# Mutating a minibinder against a SpoU-type methyltransferase domain

A phenylalanine on one of the target's strands lay at the center of this site, where the starting binder's strand and helix both met it. The target was a tRNA/rRNA methyltransferase SpoU type domain-containing protein from Myxococcia, and the binder had 63 residues. Every complex described here was a model, and every binding outcome a prediction rather than a measurement.

Target sequence: MCFCSQNWLHLILDKPRIIANIAAIARLTTGLQISLHICGPLIFENNDKTKWRASLDYLQHTCIHFHQNIFRCLHVLEKKPWIIEIGSLSTIWESSFQIGDCLILGPEIGHISPQIMQKLSYRKLSIPQPGPIRSLNLAQCASIVTFEAIRQIYNSHTFLP

Starting binder: QNPRLRVQFYDDEDDEEFFRAVLRFVELFLSLFGGGGDDGEEVLERLRRIIAARRARRERRAQ

Predicted structure:
Amino acid sequence: MCFCSQNWLHLILDKPRIIANIAAIARLTTGLQISLHICGPLIFENNDKTKWRASLDYLQHTCIHFHQNIFRCLHVLEKKPWIIEIGSLSTIWESSFQIGDCLILGPEIGHISPQIMQKLSYRKLSIPQPGPIRSLNLAQCASIVTFEAIRQIYNSHTFLP
Amino acid sequence: QNPRLRVQFYDDEDDEEFFRAVLRFVELFLSLFGGGGDDGEEVLERLRRIIAARRARRERRAQ
Repeated sequence: MCFCSQNWLHLILDKPRIIANIAAIARLTTGLQISLHICGPLIFENNDKTKWRASLDYLQHTCIHFHQNIFRCLHVLEKKPWIIEIGSLSTIWESSFQIGDCLILGPEIGHISPQIMQKLSYRKLSIPQPGPIRSLNLAQCASIVTFEAIRQIYNSHTFLP
Repeated sequence: QNPRLRVQFYDDEDDEEFFRAVLRFVELFLSLFGGGGDDGEEVLERLRRIIAARRARRERRAQ
């Protein structure tokens, strides 16, 4: 059981398109007791070759929040989020994640709304990627950023500036 | 067993395309787990009822 009895982190997926990525992320968020928010518009890629692969036991603990768009989501959460974006000058290692923070991951294809990017221009963080590919898989990004937040929050009671 | 997967909606109820996308998501999501058996079918049936009720209320208001 996570030490937090409530959702201690909020993960926001803007316009995700690949069901398999979302399923992997939902397992992550359920296992770590963080909330999962999926923002439209939603156009899911067809992946109709799926086969039964896992126990349904964890689904009994899963809750997914669907928002018409990211503006509605941010209004509901009333917390100023971090955007995880490639190429940002600040990395996730330079952040100060707090309990209750919201983390936005952009779509696999396309971009987060320019209006959101402008409004949150000082709240962008990157995952360091020294290799030659453009981006990591969405579920990989979610895992990496979530565990950096866990590392900071779990140990941060001793790291007050 | 009572279904446990919970889905919450935050929309204006006028966006038919959003309704359909969420239902399609749940269908595809559960199919990755073999359709969820009896629990999965119950979840989908409940969601279909909720979405249908919202559609019916919207149609009545448009009259």

The binder's strand paired with the target's through backbone hydrogen bonds from Arg6, Gln8 and Tyr10. Its helix covered that central target residue, Phe66, and the nonpolar surface beside it. Each candidate was compared with the reference, the best design up to that point.

1. F18E with A21G ranked far lower. In the binder's helix, Phe18 had rested against target Leu42, Phe66, His67 and Gln68, and Ala21 against Leu42. The candidate had no reliable pose. A charge on a largely nonpolar patch and a helix-loosening glycine were both plausible causes.

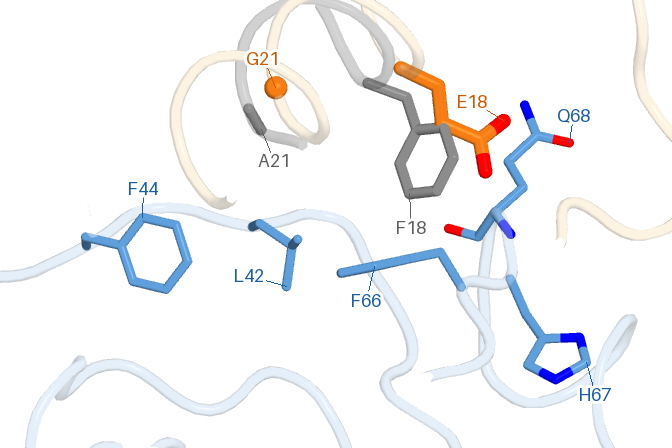
F18E and A21G near target Leu42, Phe66 and Gln68, with old side chains in gray, new ones in orange and target residues in blue. These views use one predicted model apiece and draw its polar contacts as dashes; the discussion ignores those that don't recur across predictions.

2. A21S with F33M left computed binding about level. Ser21 only grazed target Leu42 and Phe44. Near the end of the helix, Phe33 had touched target Ala54, Leu56, Tyr58 and Leu59, whereas Met33 kept only Tyr58, and binder Leu32 gained target Ala20. The broad reach of Phe33 appeared dispensable, but the starting design remained the reference.

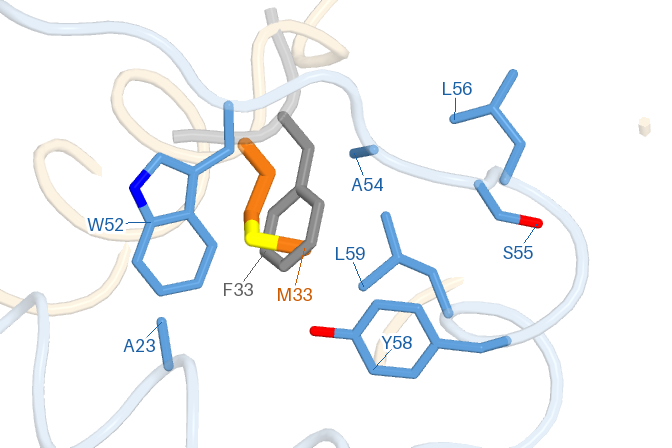
F33M with target Ala54, Leu56, Tyr58 and Leu59.

3. The calculation strongly disfavored L5N, Q8I and F9R together, and found no convincing pose. Binder Leu5 had leaned on target Thr62, Gln8 had lain against Cys63 and His65 within the strand pairing, and Phe9 had only brushed Phe66. Side-chain changes need not remove backbone hydrogen bonds, so altered packing along the strand may have been responsible, though no single mutation could be blamed.

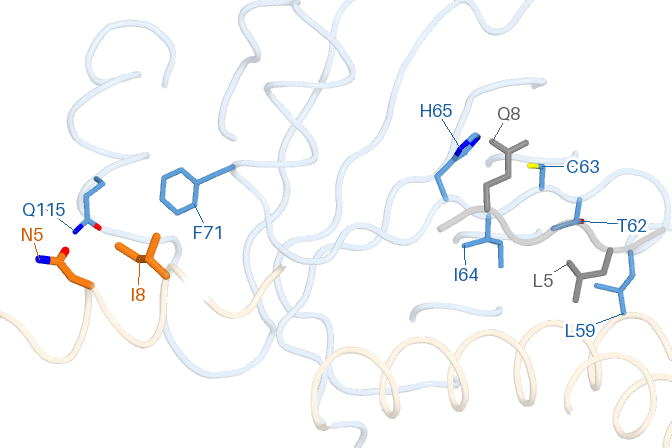
Q8I and L5N laid onto the earlier design's pose, near target Thr62, Cys63, Ile64 and His65.

4. F25W alone made a poorer predicted binder. Like Phe25, the tryptophan sat mid-helix against target Ile19, Ile22, Ile38, Phe44, Ile64 and Phe66, a hydrophobic pocket suited to an aromatic ring. Binder Asp12 even gained a salt bridge to target Arg72. The contacts did not explain the drop.

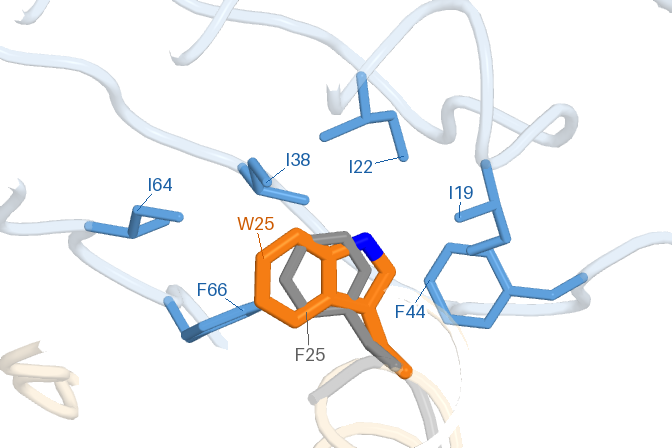
F25W among target Ile19, Ile22, Ile38, Phe44, Ile64 and Phe66.

5. With R6K, the ranking hardly moved and the reference stayed. Lysine kept the backbone hydrogen bonds to target Thr62 and Ile64 and the contact with Cys63, although binder Phe25 lost touch with target Ile38. Either long, positively charged side chain seemed to serve at this strand position.

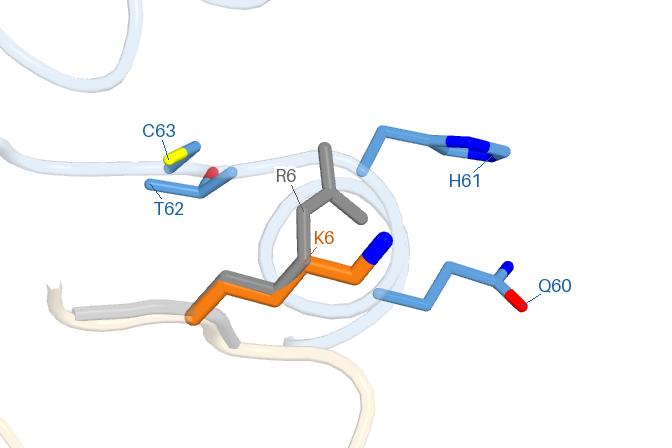
R6K beside target Thr62 and Cys63.

6. L32R also ranked about even and was not kept. Leu32, late in the helix, had packed against target Ile19, while arginine made only glancing contact with Ile19, Asn46, Asp48, Trp52 and Arg53. Binder Phe33 traded target Leu59 for Ala23, and Phe25 lost Ile38. This edge of the site was probably open enough to accommodate a charge.

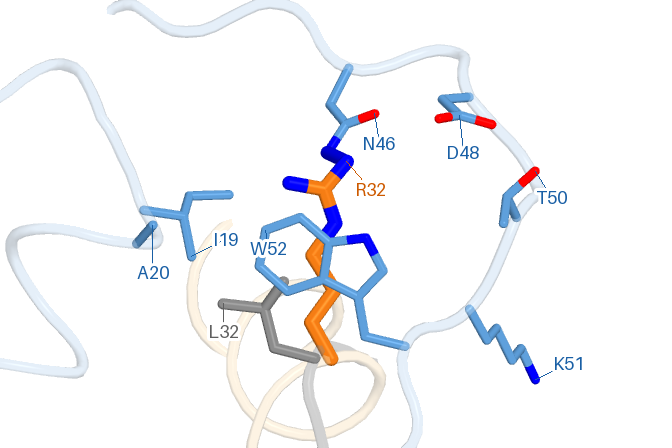
L32R near target Ile19, Asn46, Asp48 and Trp52.

7. Computed binding went up with F9I, F25W and F33V, which became the new reference. Ile9 skimmed target Phe66 as Phe9 had, Trp25 kept the same pocket partners, and the smaller Val33 touched only Leu59. Binder Leu32 gained target Ala20 and Trp52, Asp12 formed the salt bridge to Arg72, and Asp11 loosened its contact with Gln68. Because F25W alone had ranked lower despite the same salt bridge, the gain presumably depended on one or both accompanying mutations.

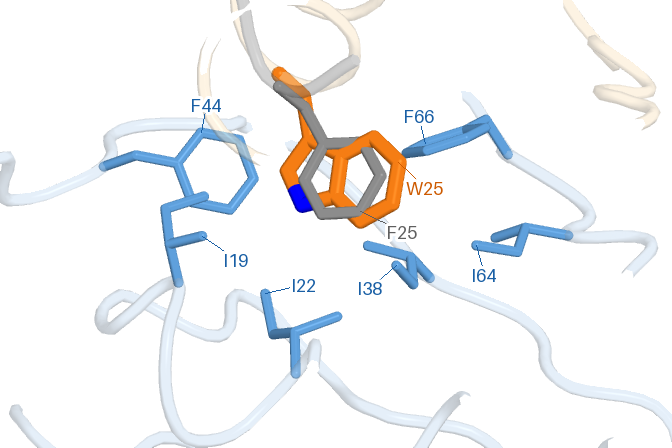
F25W within the pocket of target Ile19, Ile22, Ile38, Phe44, Ile64 and Phe66.

8. R4S with L5S was a far poorer predicted binder, with no dependable pose. In the loop before the binder's strand, Arg4 had grazed target Leu59, Gln60 and Thr62, while Leu5 had made a backbone hydrogen bond to Leu59 and packed against Thr62. Two small polar residues may have left this end of the strand without a nonpolar anchor.

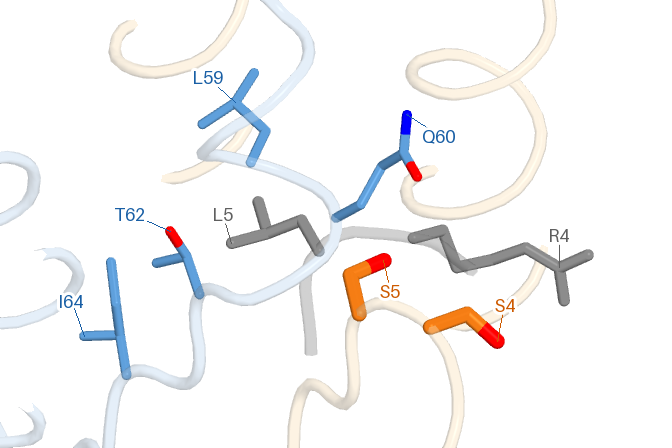
L5S and R4S laid onto the earlier design's pose, near target Leu59, Gln60 and Thr62.

9. P3L, I9F and D11Y together ranked lower. Binder Leu3 lost proline's faint contact with target Gln60, and Phe9 again just brushed Phe66. Tyr11, in the loop after the strand, lay more fully against target Gln68 than aspartate had, but binder Phe18 lost Leu42. That loss may have outweighed the new contact.

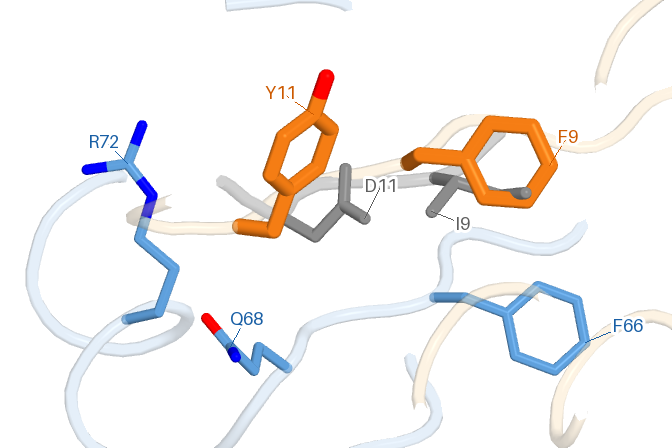
D11Y and I9F near target Phe66, Gln68 and Arg72.

10. F18H sent computed binding down. Histidine retained target Gln68 but gave up Leu42, Phe66 and His67, and a new backbone hydrogen bond from binder Arg4 to target Gln60 did not compensate. This single mutation suggested that the patch preferred phenylalanine's larger, nonpolar ring.

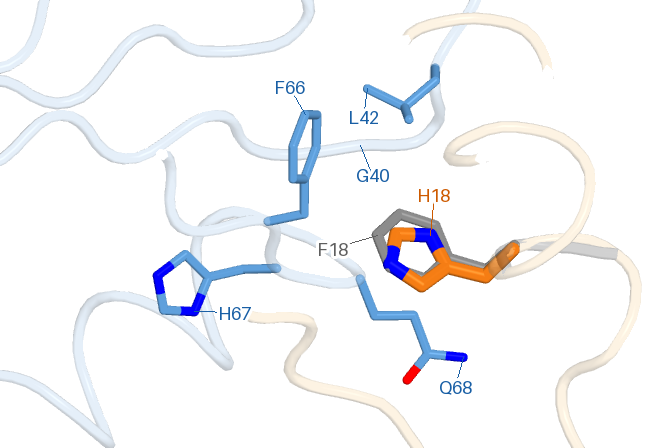
F18H with target Leu42, Phe66, His67 and Gln68.

11. The pair P3A and D15Y was disfavored by the calculation. Binder Ala3 grazed target Gln60 just as proline had. In the loop before the helix, Asp15 had hydrogen-bonded to target Gln68, whereas tyrosine merely rested against it. Losing that polar interaction was the likelier cause, though neither mutation was tested alone.

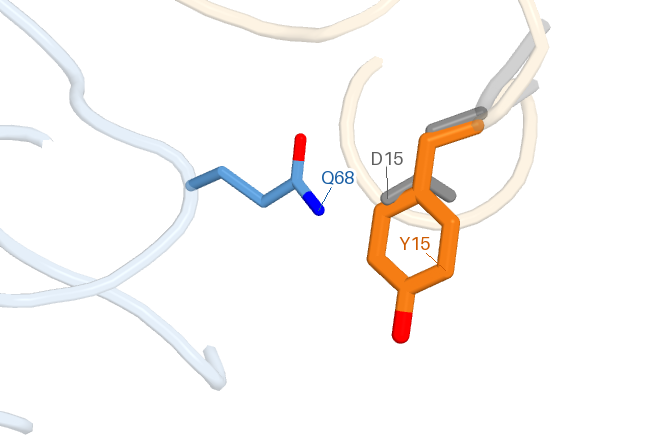
D15Y beside target Gln68.

12. F18D with G35D ranked far lower and yielded no trustworthy pose. Aspartate replaced the binder ring that had covered target Leu42 and Phe66, and another replaced a loop glycine that had skirted Leu56 and Leu59. Both put negative charge near nonpolar surface, probably a costly place to shed water.

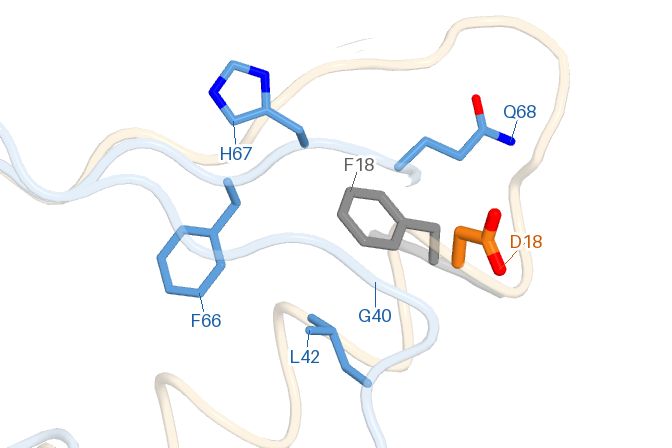
F18D laid onto the earlier design's pose, near target Leu42, Phe66, His67 and Gln68.

13. R4L gave a better predicted binder and was carried forward. Where arginine had made only light contact, leucine packed against target Leu59 and formed a backbone hydrogen bond with Gln60. Binder Val22 also gained target Leu42, and Phe29 gained Ile19. Matching leucine with leucine plausibly steadied the start of the strand.

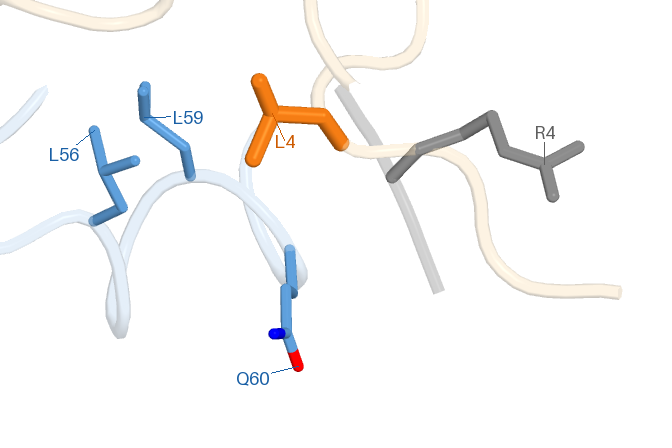
R4L near target Leu56, Leu59 and Gln60.

14. Computed binding fell sharply with R6F, D11M and A21I. Binder Phe6 preserved the strand's hydrogen bonds and the contact with target Cys63, but lost arginine's contact with target Phe3. Met11 touched Gln68 as aspartate had, and Ile21 reached Phe44 as well as Leu42. Binder Asp12 and Val33 gained contact with target Gln68 and Leu59, respectively, while Val22 lost Leu42. The bulkier Ile21 may have crowded the helix, but these modest shifts did not explain so large a drop.

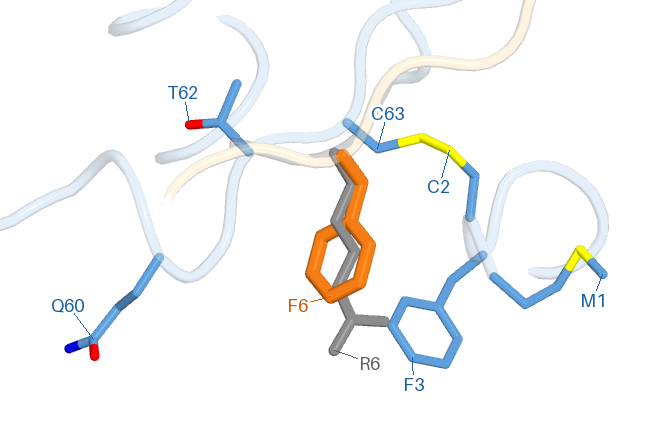
R6F near target Phe3, Thr62 and Cys63.

15. I9A, F18L and W25Y in combination were heavily disfavored, and no pose was reliable. Binder Ile9 had been marginal to the interface, but Phe18 and Trp25 had both covered target Phe66 and its neighbors. Leucine lacked the flat ring, tyrosine brought a hydroxyl to a hydrophobic pocket, and alanine favors strands less than isoleucine does. Any of these could have contributed.

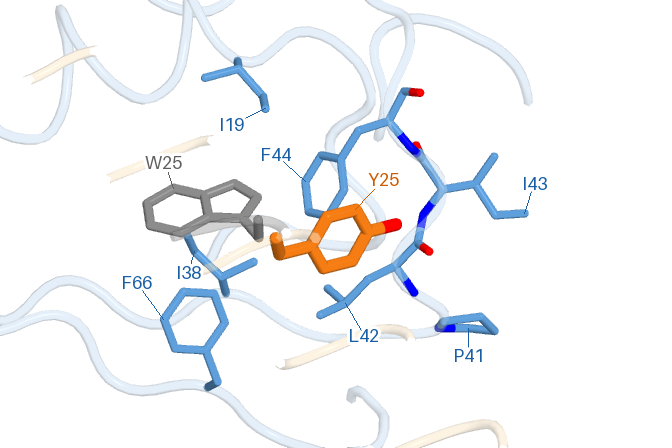
W25Y laid onto the earlier design's pose, near target Ile19, Ile38, Phe44 and Phe66.

16. D11A with R20I ranked higher and became the reference. Binder Ala11 touched target Gln68 as aspartate had, and helix position 20 made no lasting target contact with either side chain. Removing two charges may have affected the binder's own structure, but the contacts offered no explanation, and neither mutation could take the credit alone.

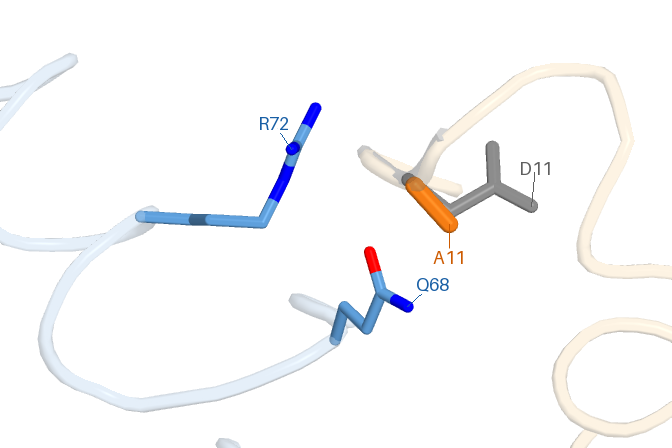
D11A near target Gln68 and Arg72.

That last candidate was the best overall. It carried R4L, F9I, D11A, R20I, F25W and F33V, had a confidently modeled interface, and ranked far higher than the start.

Final binder: QNPLLRVQIYADEDDEEFFIAVLRWVELFLSLVGGGGDDGEEVLERLRRIIAARRARRERRAQ

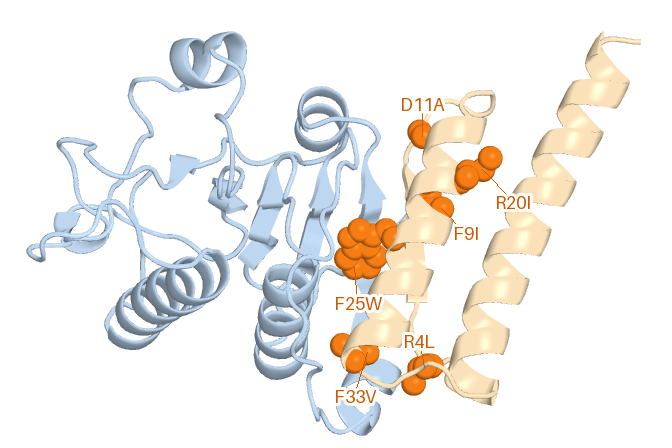
The final complex, with the target in pale blue, the binder in pale orange and side chains that differ from the start as orange spheres.

The predictions favored a binder that paired its strand with the target's through positions 6, 8 and 10 and covered the adjoining surface with nonpolar helix residues. Position 18 did best as phenylalanine, over target Leu42 and Phe66. Position 25 held a large aromatic ring in the pocket by target Ile19 and Phe44, with tryptophan favored only alongside F9I and F33V. Binder Val22, Leu28 and Phe29 completed that face, although they were never varied.

At the edges, the calculation favored leucine at position 4 against target Leu59. The best design also kept Leu5, a small Ala21, and Asp12 and Asp15 as polar partners for target Arg72 and Gln68. Lysine was tolerated at position 6, arginine at 32, and smaller nonpolar residues at 33. The changes to avoid were polar or charged residues at position 18 and, on evidence from combined mutations only, polar replacements for Leu5 and bulky ones at 11 or 15.